Substitutions in a nanobody against a cyclin-like protein

The target is a cyclin-like domain-containing protein from Candidatus Lokiarchaeota archaeon: MIKLNSELLELLPQYVKKLGISREIEGFTKKILVAYLKKANVSGKNPNGVCAGALYLALKLHNKKISQRKIAKAAGVTEVTLRARYKELIEEIDFF

The starting nanobody, numbered sequentially like the target: QVQLQESGGGLVQAGGSLRLSCAASGSSSSILWMGWYRQAPGKEREFVAAIVRYGIINYADSVKGRFTISRDNAKNTVYLQMNSLKPEDTAVYYCAVEDWESPFETYWGQGTQVTVSS

The two are predicted to dock like this:
Amino acid sequence: MIKLNSELLELLPQYVKKLGISREIEGFTKKILVAYLKKANVSGKNPNGVCAGALYLALKLHNKKISQRKIAKAAGVTEVTLRARYKELIEEIDFF
Amino acid sequence: QVQLQESGGGLVQAGGSLRLSCAASGSSSSILWMGWYRQAPGKEREFVAAIVRYGIINYADSVKGRFTISRDNAKNTVYLQMNSLKPEDTAVYYCAVEDWESPFETYWGQGTQVTVSS
């Protein structure tokens, strides 16, 4: 089983620096990750993809213009992986 | 196809309150998240508040403690309670959603004007 909490905490600051993400958005990304980890079976998932998916959601909600491609590149994952993790993240944190 | 109906805007004195509503209709699909955004003349549209799932709520720093986002699941309606309003809150307020049927796409309402006078 992967220890995603410590890996995600180390990865997120690196993406923040690479992409110039505000502390407000970083804080919200952490909230999303914590909520996701409480509900999801994350066994076997690449932590870079999970973090990228959460960051994309946070940026999208803050109406920021950073593209899926830029986020995926910064995280070292494909856009396909980013989109898959985004959908899983939302689906794993129950529907309204 | 999701359709959004916003209401509740108007003119109010500083220190006053307003409650905005946004009803989502035209689809039986699940709403993934709903949010409020605002745009003052000559400025970019900015984030105000969003609700994602049961417990994931976020506010812009400028409205924390004064604004409250909430949701009525039975009506697919999101609300924004705005208290202690300031002239700098004057803007057109937009509702936005993403639904399960069209992931990665954001649907926007037409906006409702909020004007706060001193």

All structures and binding effects described here are computed, and none is measured.

Design 1. With S30Y/V52P/I57T, is binding to the target tightened or loosened? Prediction: greatly loosened, by the look of it. In the starting binder, S30 of CDR1 has no lasting contact. In CDR2, V52 grazes target L61, and the I57 backbone hydrogen-bonds to target K31. The variant cannot be placed reliably. Proline may distort CDR2, but no substitution can be singled out.

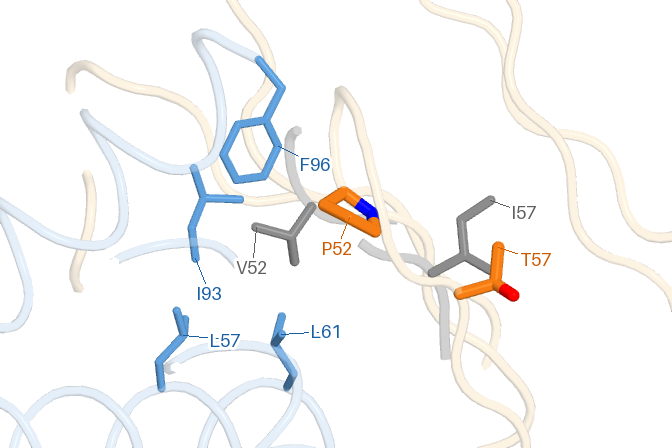
V52P/I57T near target L57, L61, I93 and F96, with old side chains gray, new ones orange and target residues blue. Dashes in these pictures mark polar contacts in a single prediction; a bond that most other predictions lack is treated as absent in the text.

Design 2. Should I prioritize L32F/Y54S/F104G when choosing which binders to make? Prediction: no, binding falls. Originally, binder L32 rests on target I90, and binder Y54 on target D94 and F96. In CDR3, binder F104 lies against target Y56, R83, Y86 and K87. The variant's position is uncertain. Removing such a well-surrounded ring is a plausible cost, though the other substitutions may contribute.

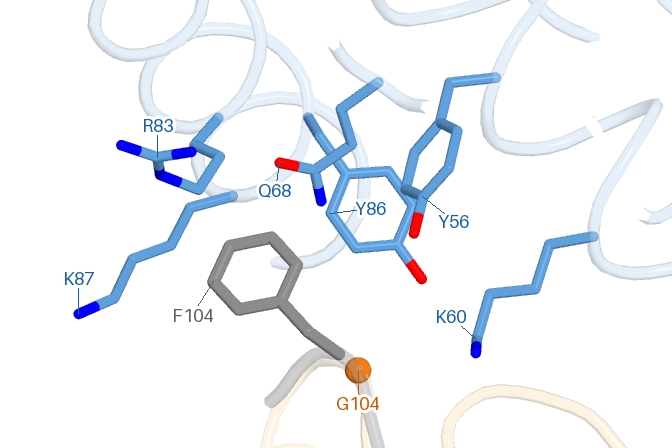
F104G among target Y56, K60, Q68, R83, Y86 and K87.

Design 3. Does the binder bind the target better with E98R? Prediction: no, far worse. Binder E98, in CDR3, sits against target K60 and hydrogen-bonds to target Y86. With arginine, no dependable binding arrangement emerges. A longer, positive side chain probably fits poorly beside the positive lysine.

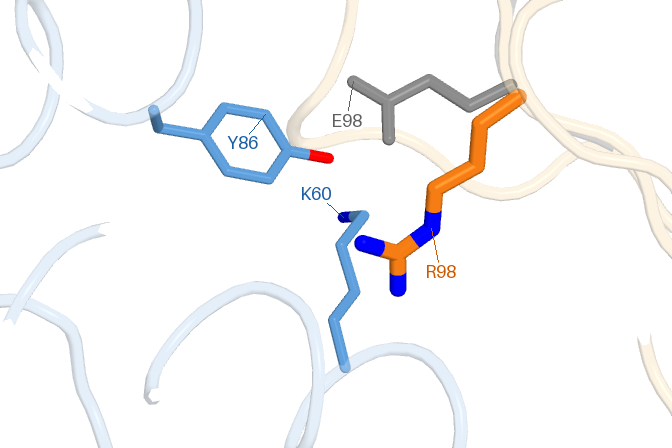
E98R laid onto the earlier design's pose, beside target K60 and Y86.

Design 4. Could you advise me whether F104W weakens or strengthens the binder's grip? Prediction: it weakens it. Binder W104 keeps the backbone hydrogen bond to target K60 and still meets target R83, Y86 and K87, but loses target Y56. The larger ring seems to fit this site less well than phenylalanine.

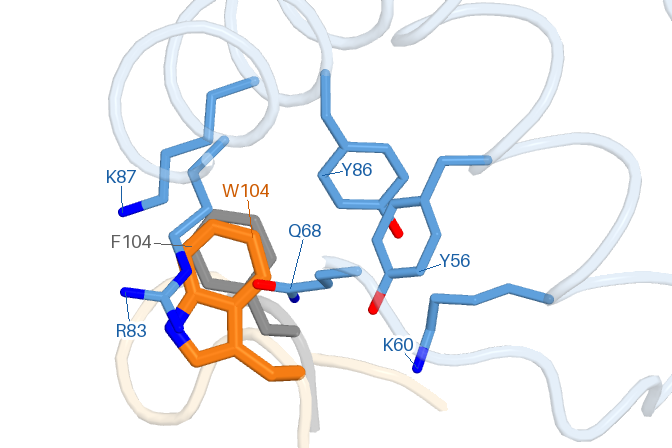
F104W among target Y56, K60, Q68, R83, Y86 and K87.

Design 5. If we swap in I51A/R53H/F104V, does the binder hold on any differently? Prediction: yes, it loses much of its hold. In the binder's CDR2, I51 makes no regular contact, while R53 leans on target I90 and D94. The variant has no trustworthy placement. Valine offers less surface than the binder's F104 ring, and histidine largely gives up the positive charge near target D94. Either could matter.

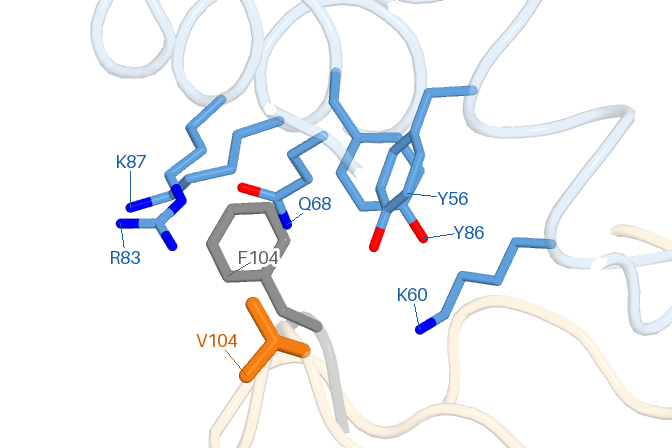
F104V laid onto the earlier design's pose, among target Y56, K60, R83, Y86 and K87.

Design 6. Does I56L help or hurt? Prediction: it helps. Binder I56, in CDR2, touches target F28, A35 and I93. Leucine keeps F28 and I93 and trades A35 for target K31, I32 and F96, although binder R53 and Y54 lose touch with target D94. Leucine branches farther from the backbone, which may suit this largely hydrophobic patch. This design becomes the running best.

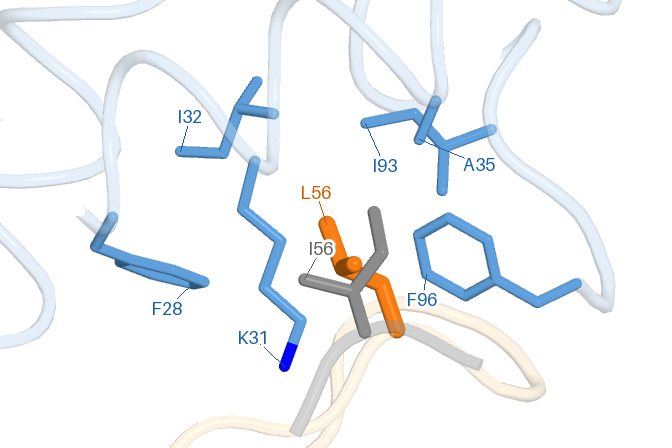
I56L among target F28, K31, I32, A35, I93 and F96.

Design 7. With S102D added to the running best, is binding tightened or loosened? Prediction: seemingly neither. Neither serine nor aspartate at this CDR3 position stays in contact with the target, so the new charge apparently has no partner. Elsewhere, binder W33 gains target K60 and binder L56 loses target F96. The substitution is not kept.

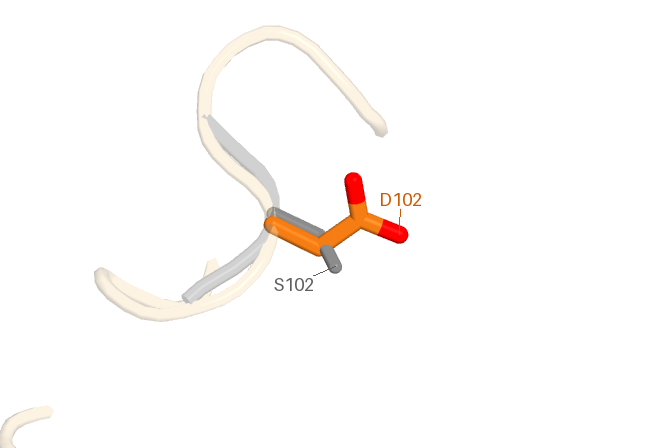
S102D, with no target residue close enough to be drawn.

Design 8. Should I prioritize Y59E/W100T/F104T? Prediction: no, binding falls sharply. Binder Y59, in CDR2, brushes target E24, whereas glutamate makes no lasting contact. In CDR3, binder W100 covers target K87 and E91, but threonine only skims E91. Binder T104 keeps the backbone bond to target K60 yet loses the ring's contacts with target R83, Y86 and K87. Lost aromatic surface is a likely cause, though its share at each position is unknown.

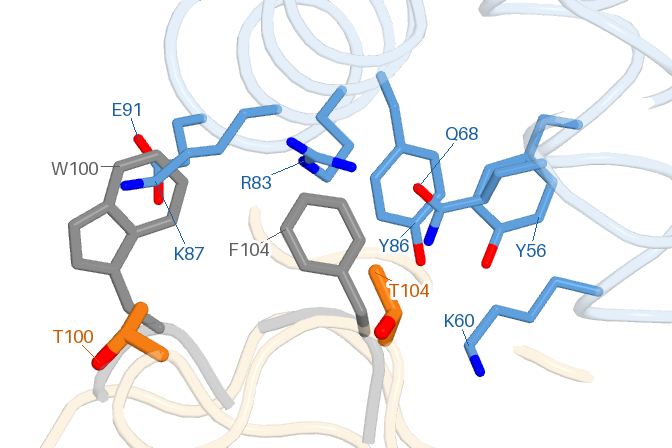
F104T/W100T near target Y56, K60, R83, Y86, K87 and E91.

Design 9. Does the binder bind better with T106F? Prediction: no, much worse. In the running best, T106 of CDR3 only just reaches target K60. Phenylalanine presses against that lysine, but binder A50, R53 and E98 lose their packing with target L61, I90 and Y86, respectively. The bulky ring may gain its contact by unsettling the rest of the interface.

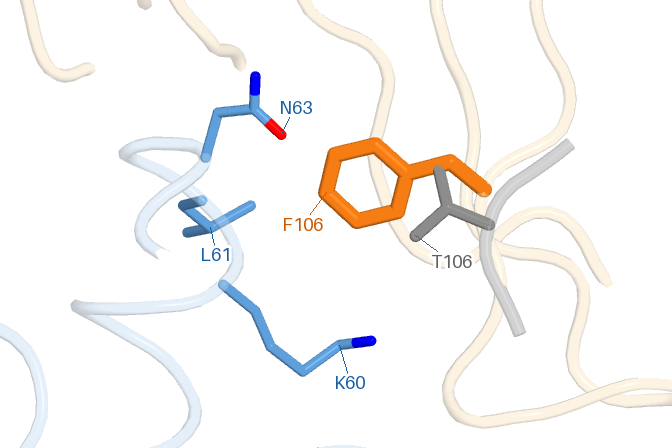
T106F beside target K60, L61 and N63.

Design 10. Does V52L/W100R weaken or strengthen the grip? Prediction: it strengthens it. Binder position 52 goes from light contact with target L61 and I90 to light contact with target F28, L57 and L61. Binder R100 gives up tryptophan's packing and only grazes target E91, while binder T106 gains a hydrogen bond to target K60. The contacts do not clearly explain the gain, though arginine's charge may suit the nearby glutamate. Both substitutions join I56L in the running best.

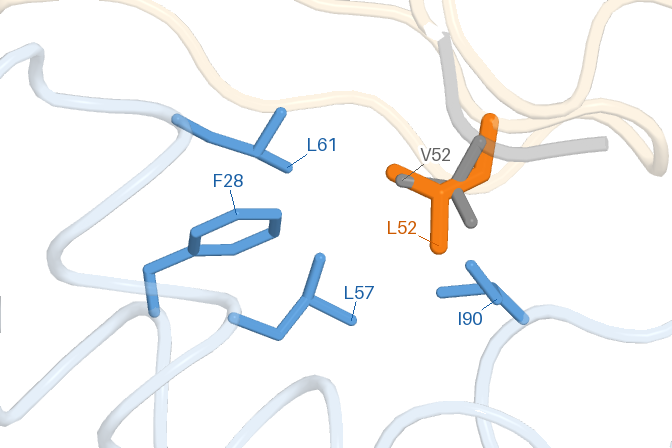
V52L near target F28, L57, L61 and I90.

Design 11. If we swap in L56I/I57F/Y59W, does the binder hold on any differently? Prediction: yes, its hold weakens. Binder L56 now touches target K31, I32 and A35; isoleucine keeps A35 and exchanges the others for target F28. The new rings add no evident contact: binder F57 makes the same backbone bond to target K31, and binder W59 still only brushes target E24. Undoing I56L may contribute, but it is not isolated here.

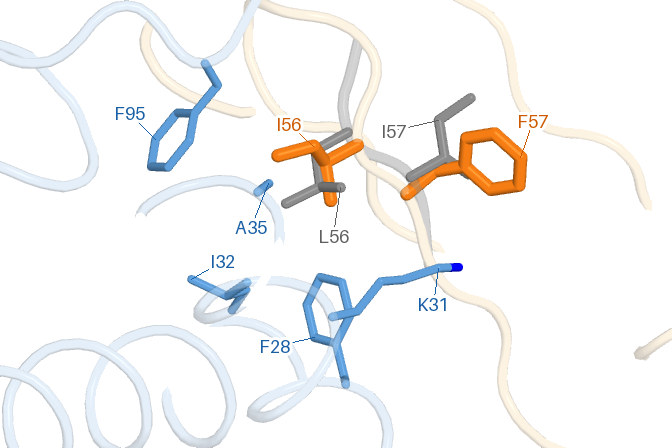
L56I/I57F near target F28, K31, I32, A35 and F95.

Design 12. Does Y54A/L56I/N58T help or hurt? Prediction: neither. In CDR2, binder Y54 has only glancing contact with target E92, I93 and F96, whereas alanine settles against target I93 and D94. Binder I56 meets target F28, K31 and I93, losing I32 and A35. Binder T58 keeps asparagine's contact with target F28 and hydrogen bond to target H62, and also nestles against H62. Gains and losses may cancel, and the running best stands.

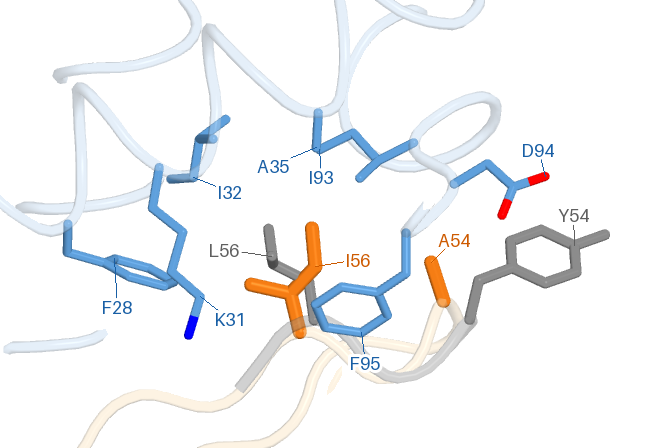
L56I/Y54A near target F28, K31, I32, A35, I93, D94 and F95.

Design 13. With L32F/Y54G/N58T, is binding tightened or loosened? Prediction: tightened, by the look of it. Binder L32 reaches only target I90, but phenylalanine spreads across target L57, Y86, L89, I90 and I93, a hydrophobic surface suited to a ring. Binder G54 forms a backbone-to-backbone hydrogen bond with target F96, perhaps because glycine lets the loop approach closely. Binder T58 again lies against target H62, and binder R53 gains a salt bridge to target D94, though backbone bonds to target K31 and E24 disappear. Credit cannot be divided, and L32F also appears in design 2, so context may matter. All three substitutions enter the running best.

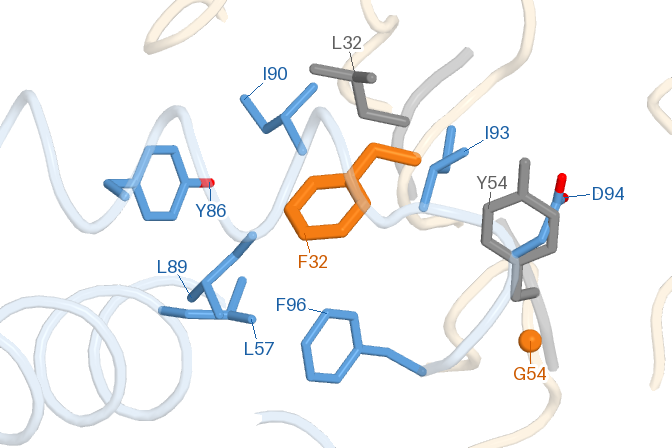
L32F/Y54G near target L57, Y86, L89, I90, I93, D94 and F96.

Design 14. Should I prioritize T58R? Prediction: no, binding falls. Like threonine, binder R58 touches target F28 and H62 and hydrogen-bonds to H62. Farther away, binder F32 loses target Y86 and L89, and binder A50 loses target L61. The long side chain may disturb how the binder sits, at a cost that a new salt bridge from binder R100 to target E91 does not repay.

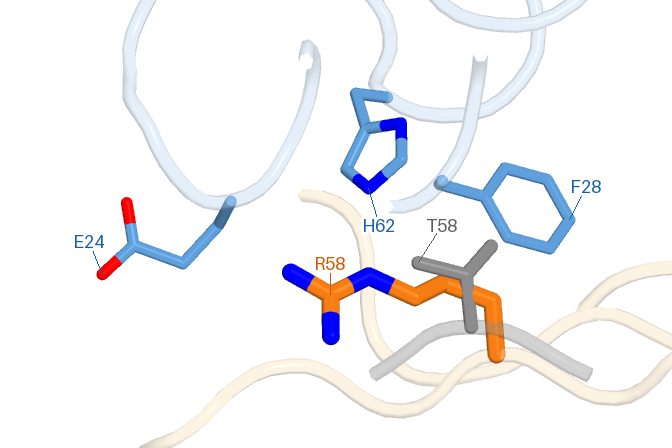
T58R beside target E24, F28 and H62.

Design 15. Does the binder bind better with T58S? Prediction: no, about the same. Binder S58 retains the contact with target F28 and the hydrogen bond to target H62, losing only the packing against that histidine. A small hydroxyl-bearing side chain seems sufficient, with threonine's methyl adding little. The running best keeps T58.

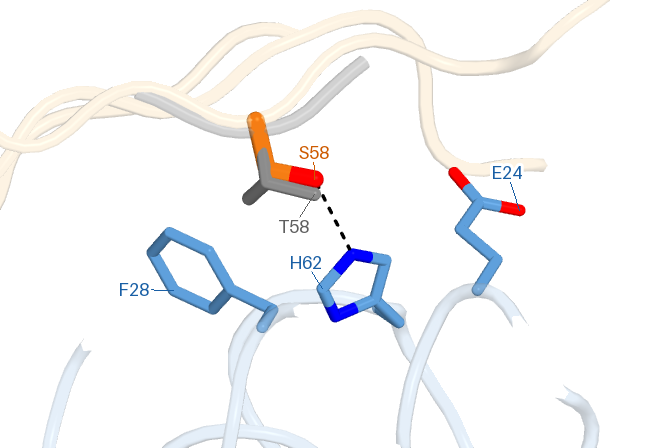
T58S beside target E24, F28 and H62.

Design 16. Does E98G weaken or strengthen the grip? Prediction: neither, it is essentially unchanged. Glycine removes binder E98's salt bridge to target K60 and hydrogen bond to target Y86. Binder F32 also loses some contacts, while binder L52 gains target L61 and I93. The polar bonds may barely repay the cost of shedding water, so the penalty of E98R probably stems from arginine's charge or bulk. The running best keeps E98.

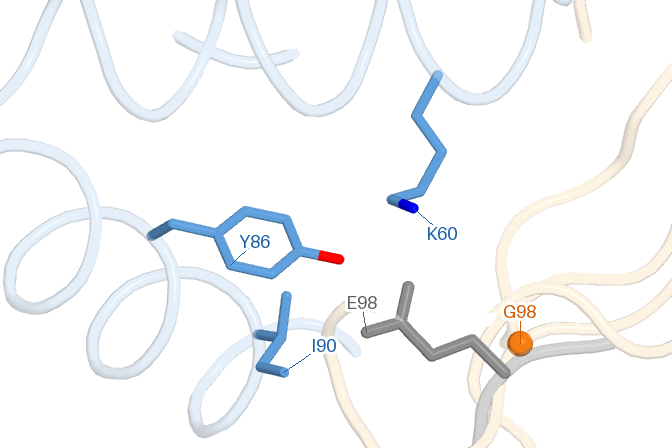
E98G near target K60, Y86 and I90.

Design 17. If we swap in F32T/G54A/T58Y, does the binder hold on any differently? Prediction: yes, it holds far less well. Binder T32 touches only target I90 and E91, abandoning most of the hydrophobic surface. Binder A54 bonds to target E92 instead of F96, and binder Y58 meets target F28 and I32 but loses the hydrogen bond to target H62. The whole binder shifts, so these losses cannot be weighed separately.

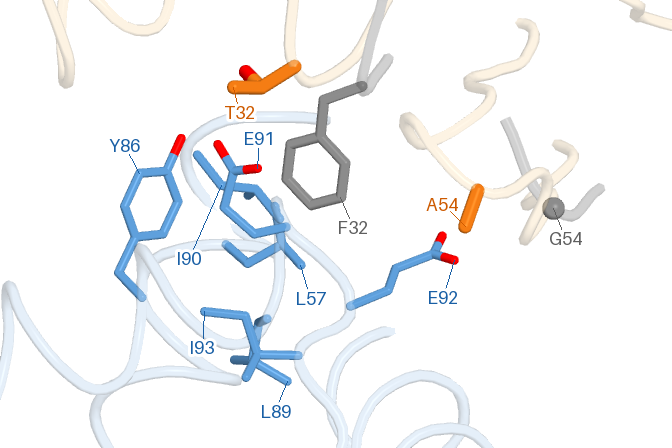
F32T/G54A near target L57, Y86, L89, I90, E91, E92 and I93.

Design 18. Does R100A/S102D help or hurt? Prediction: neither. Binder R100 rests on target I90, which alanine scarcely reaches, and binder position 102 again stays clear of the target. Binder R53 gains a hydrogen bond to the backbone of target I90, while binder L52 and G55 lose target F96. Arginine at binder position 100 appears dispensable here. Neither substitution is kept.

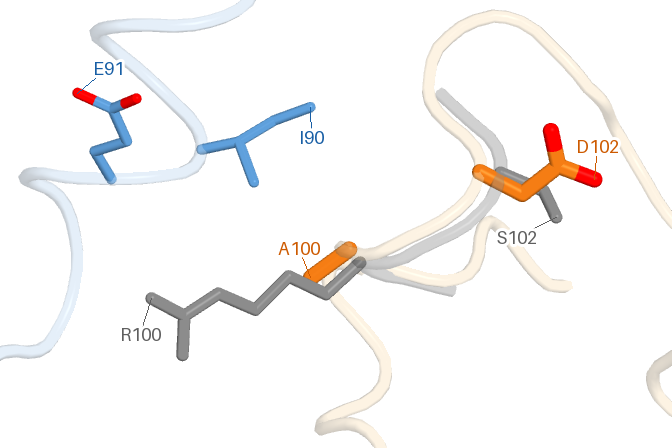
R100A/S102D near target I90 and E91.

The best overall is design 13, which carries L32F/V52L/Y54G/I56L/N58T/W100R and is predicted to bind far better than the start: QVQLQESGGGLVQAGGSLRLSCAASGSSSSIFWMGWYRQAPGKEREFVAAILRGGLITYADSVKGRFTISRDNAKNTVYLQMNSLKPEDTAVYYCAVEDRESPFETYWGQGTQVTVSS

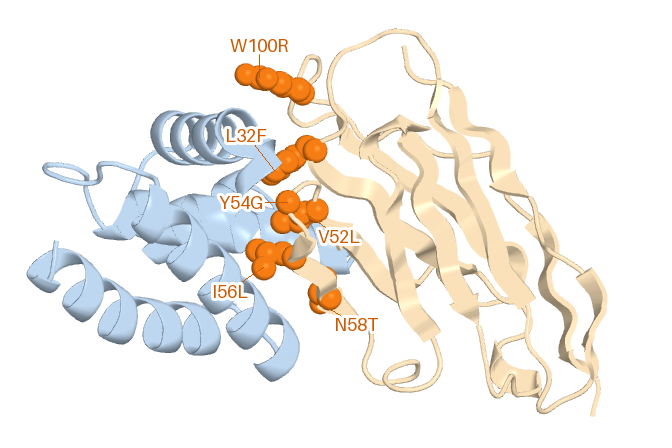
The whole final complex, with the target pale blue, the binder pale orange and side chains that differ from the start as orange spheres.

The predictions favor well-fitted hydrophobic side chains: phenylalanine at binder 104 against target Y56, R83, Y86 and K87, and leucine at binder 56 against target F28, K31, I32 and F96. Binder F32, covering the surface around target I90, and G54, bonding to the backbone of target F96, belong to the best combination but are never tested alone. The same holds for binder L52.

Around these, the modelled interface pairs binder R53 with target D94 and sets binder W33, Y37, F47 and A50 against target L61. Binder 58 favors a small hydrogen-bonding residue, threonine or serine, facing target H62. Binder 100 and 102 appear tolerant, and binder 98 can lose its glutamate. The predictions argue against arginine at binder 98 or 58, phenylalanine at binder 106, and tryptophan at binder 104, where every design with a smaller residue also fares worse.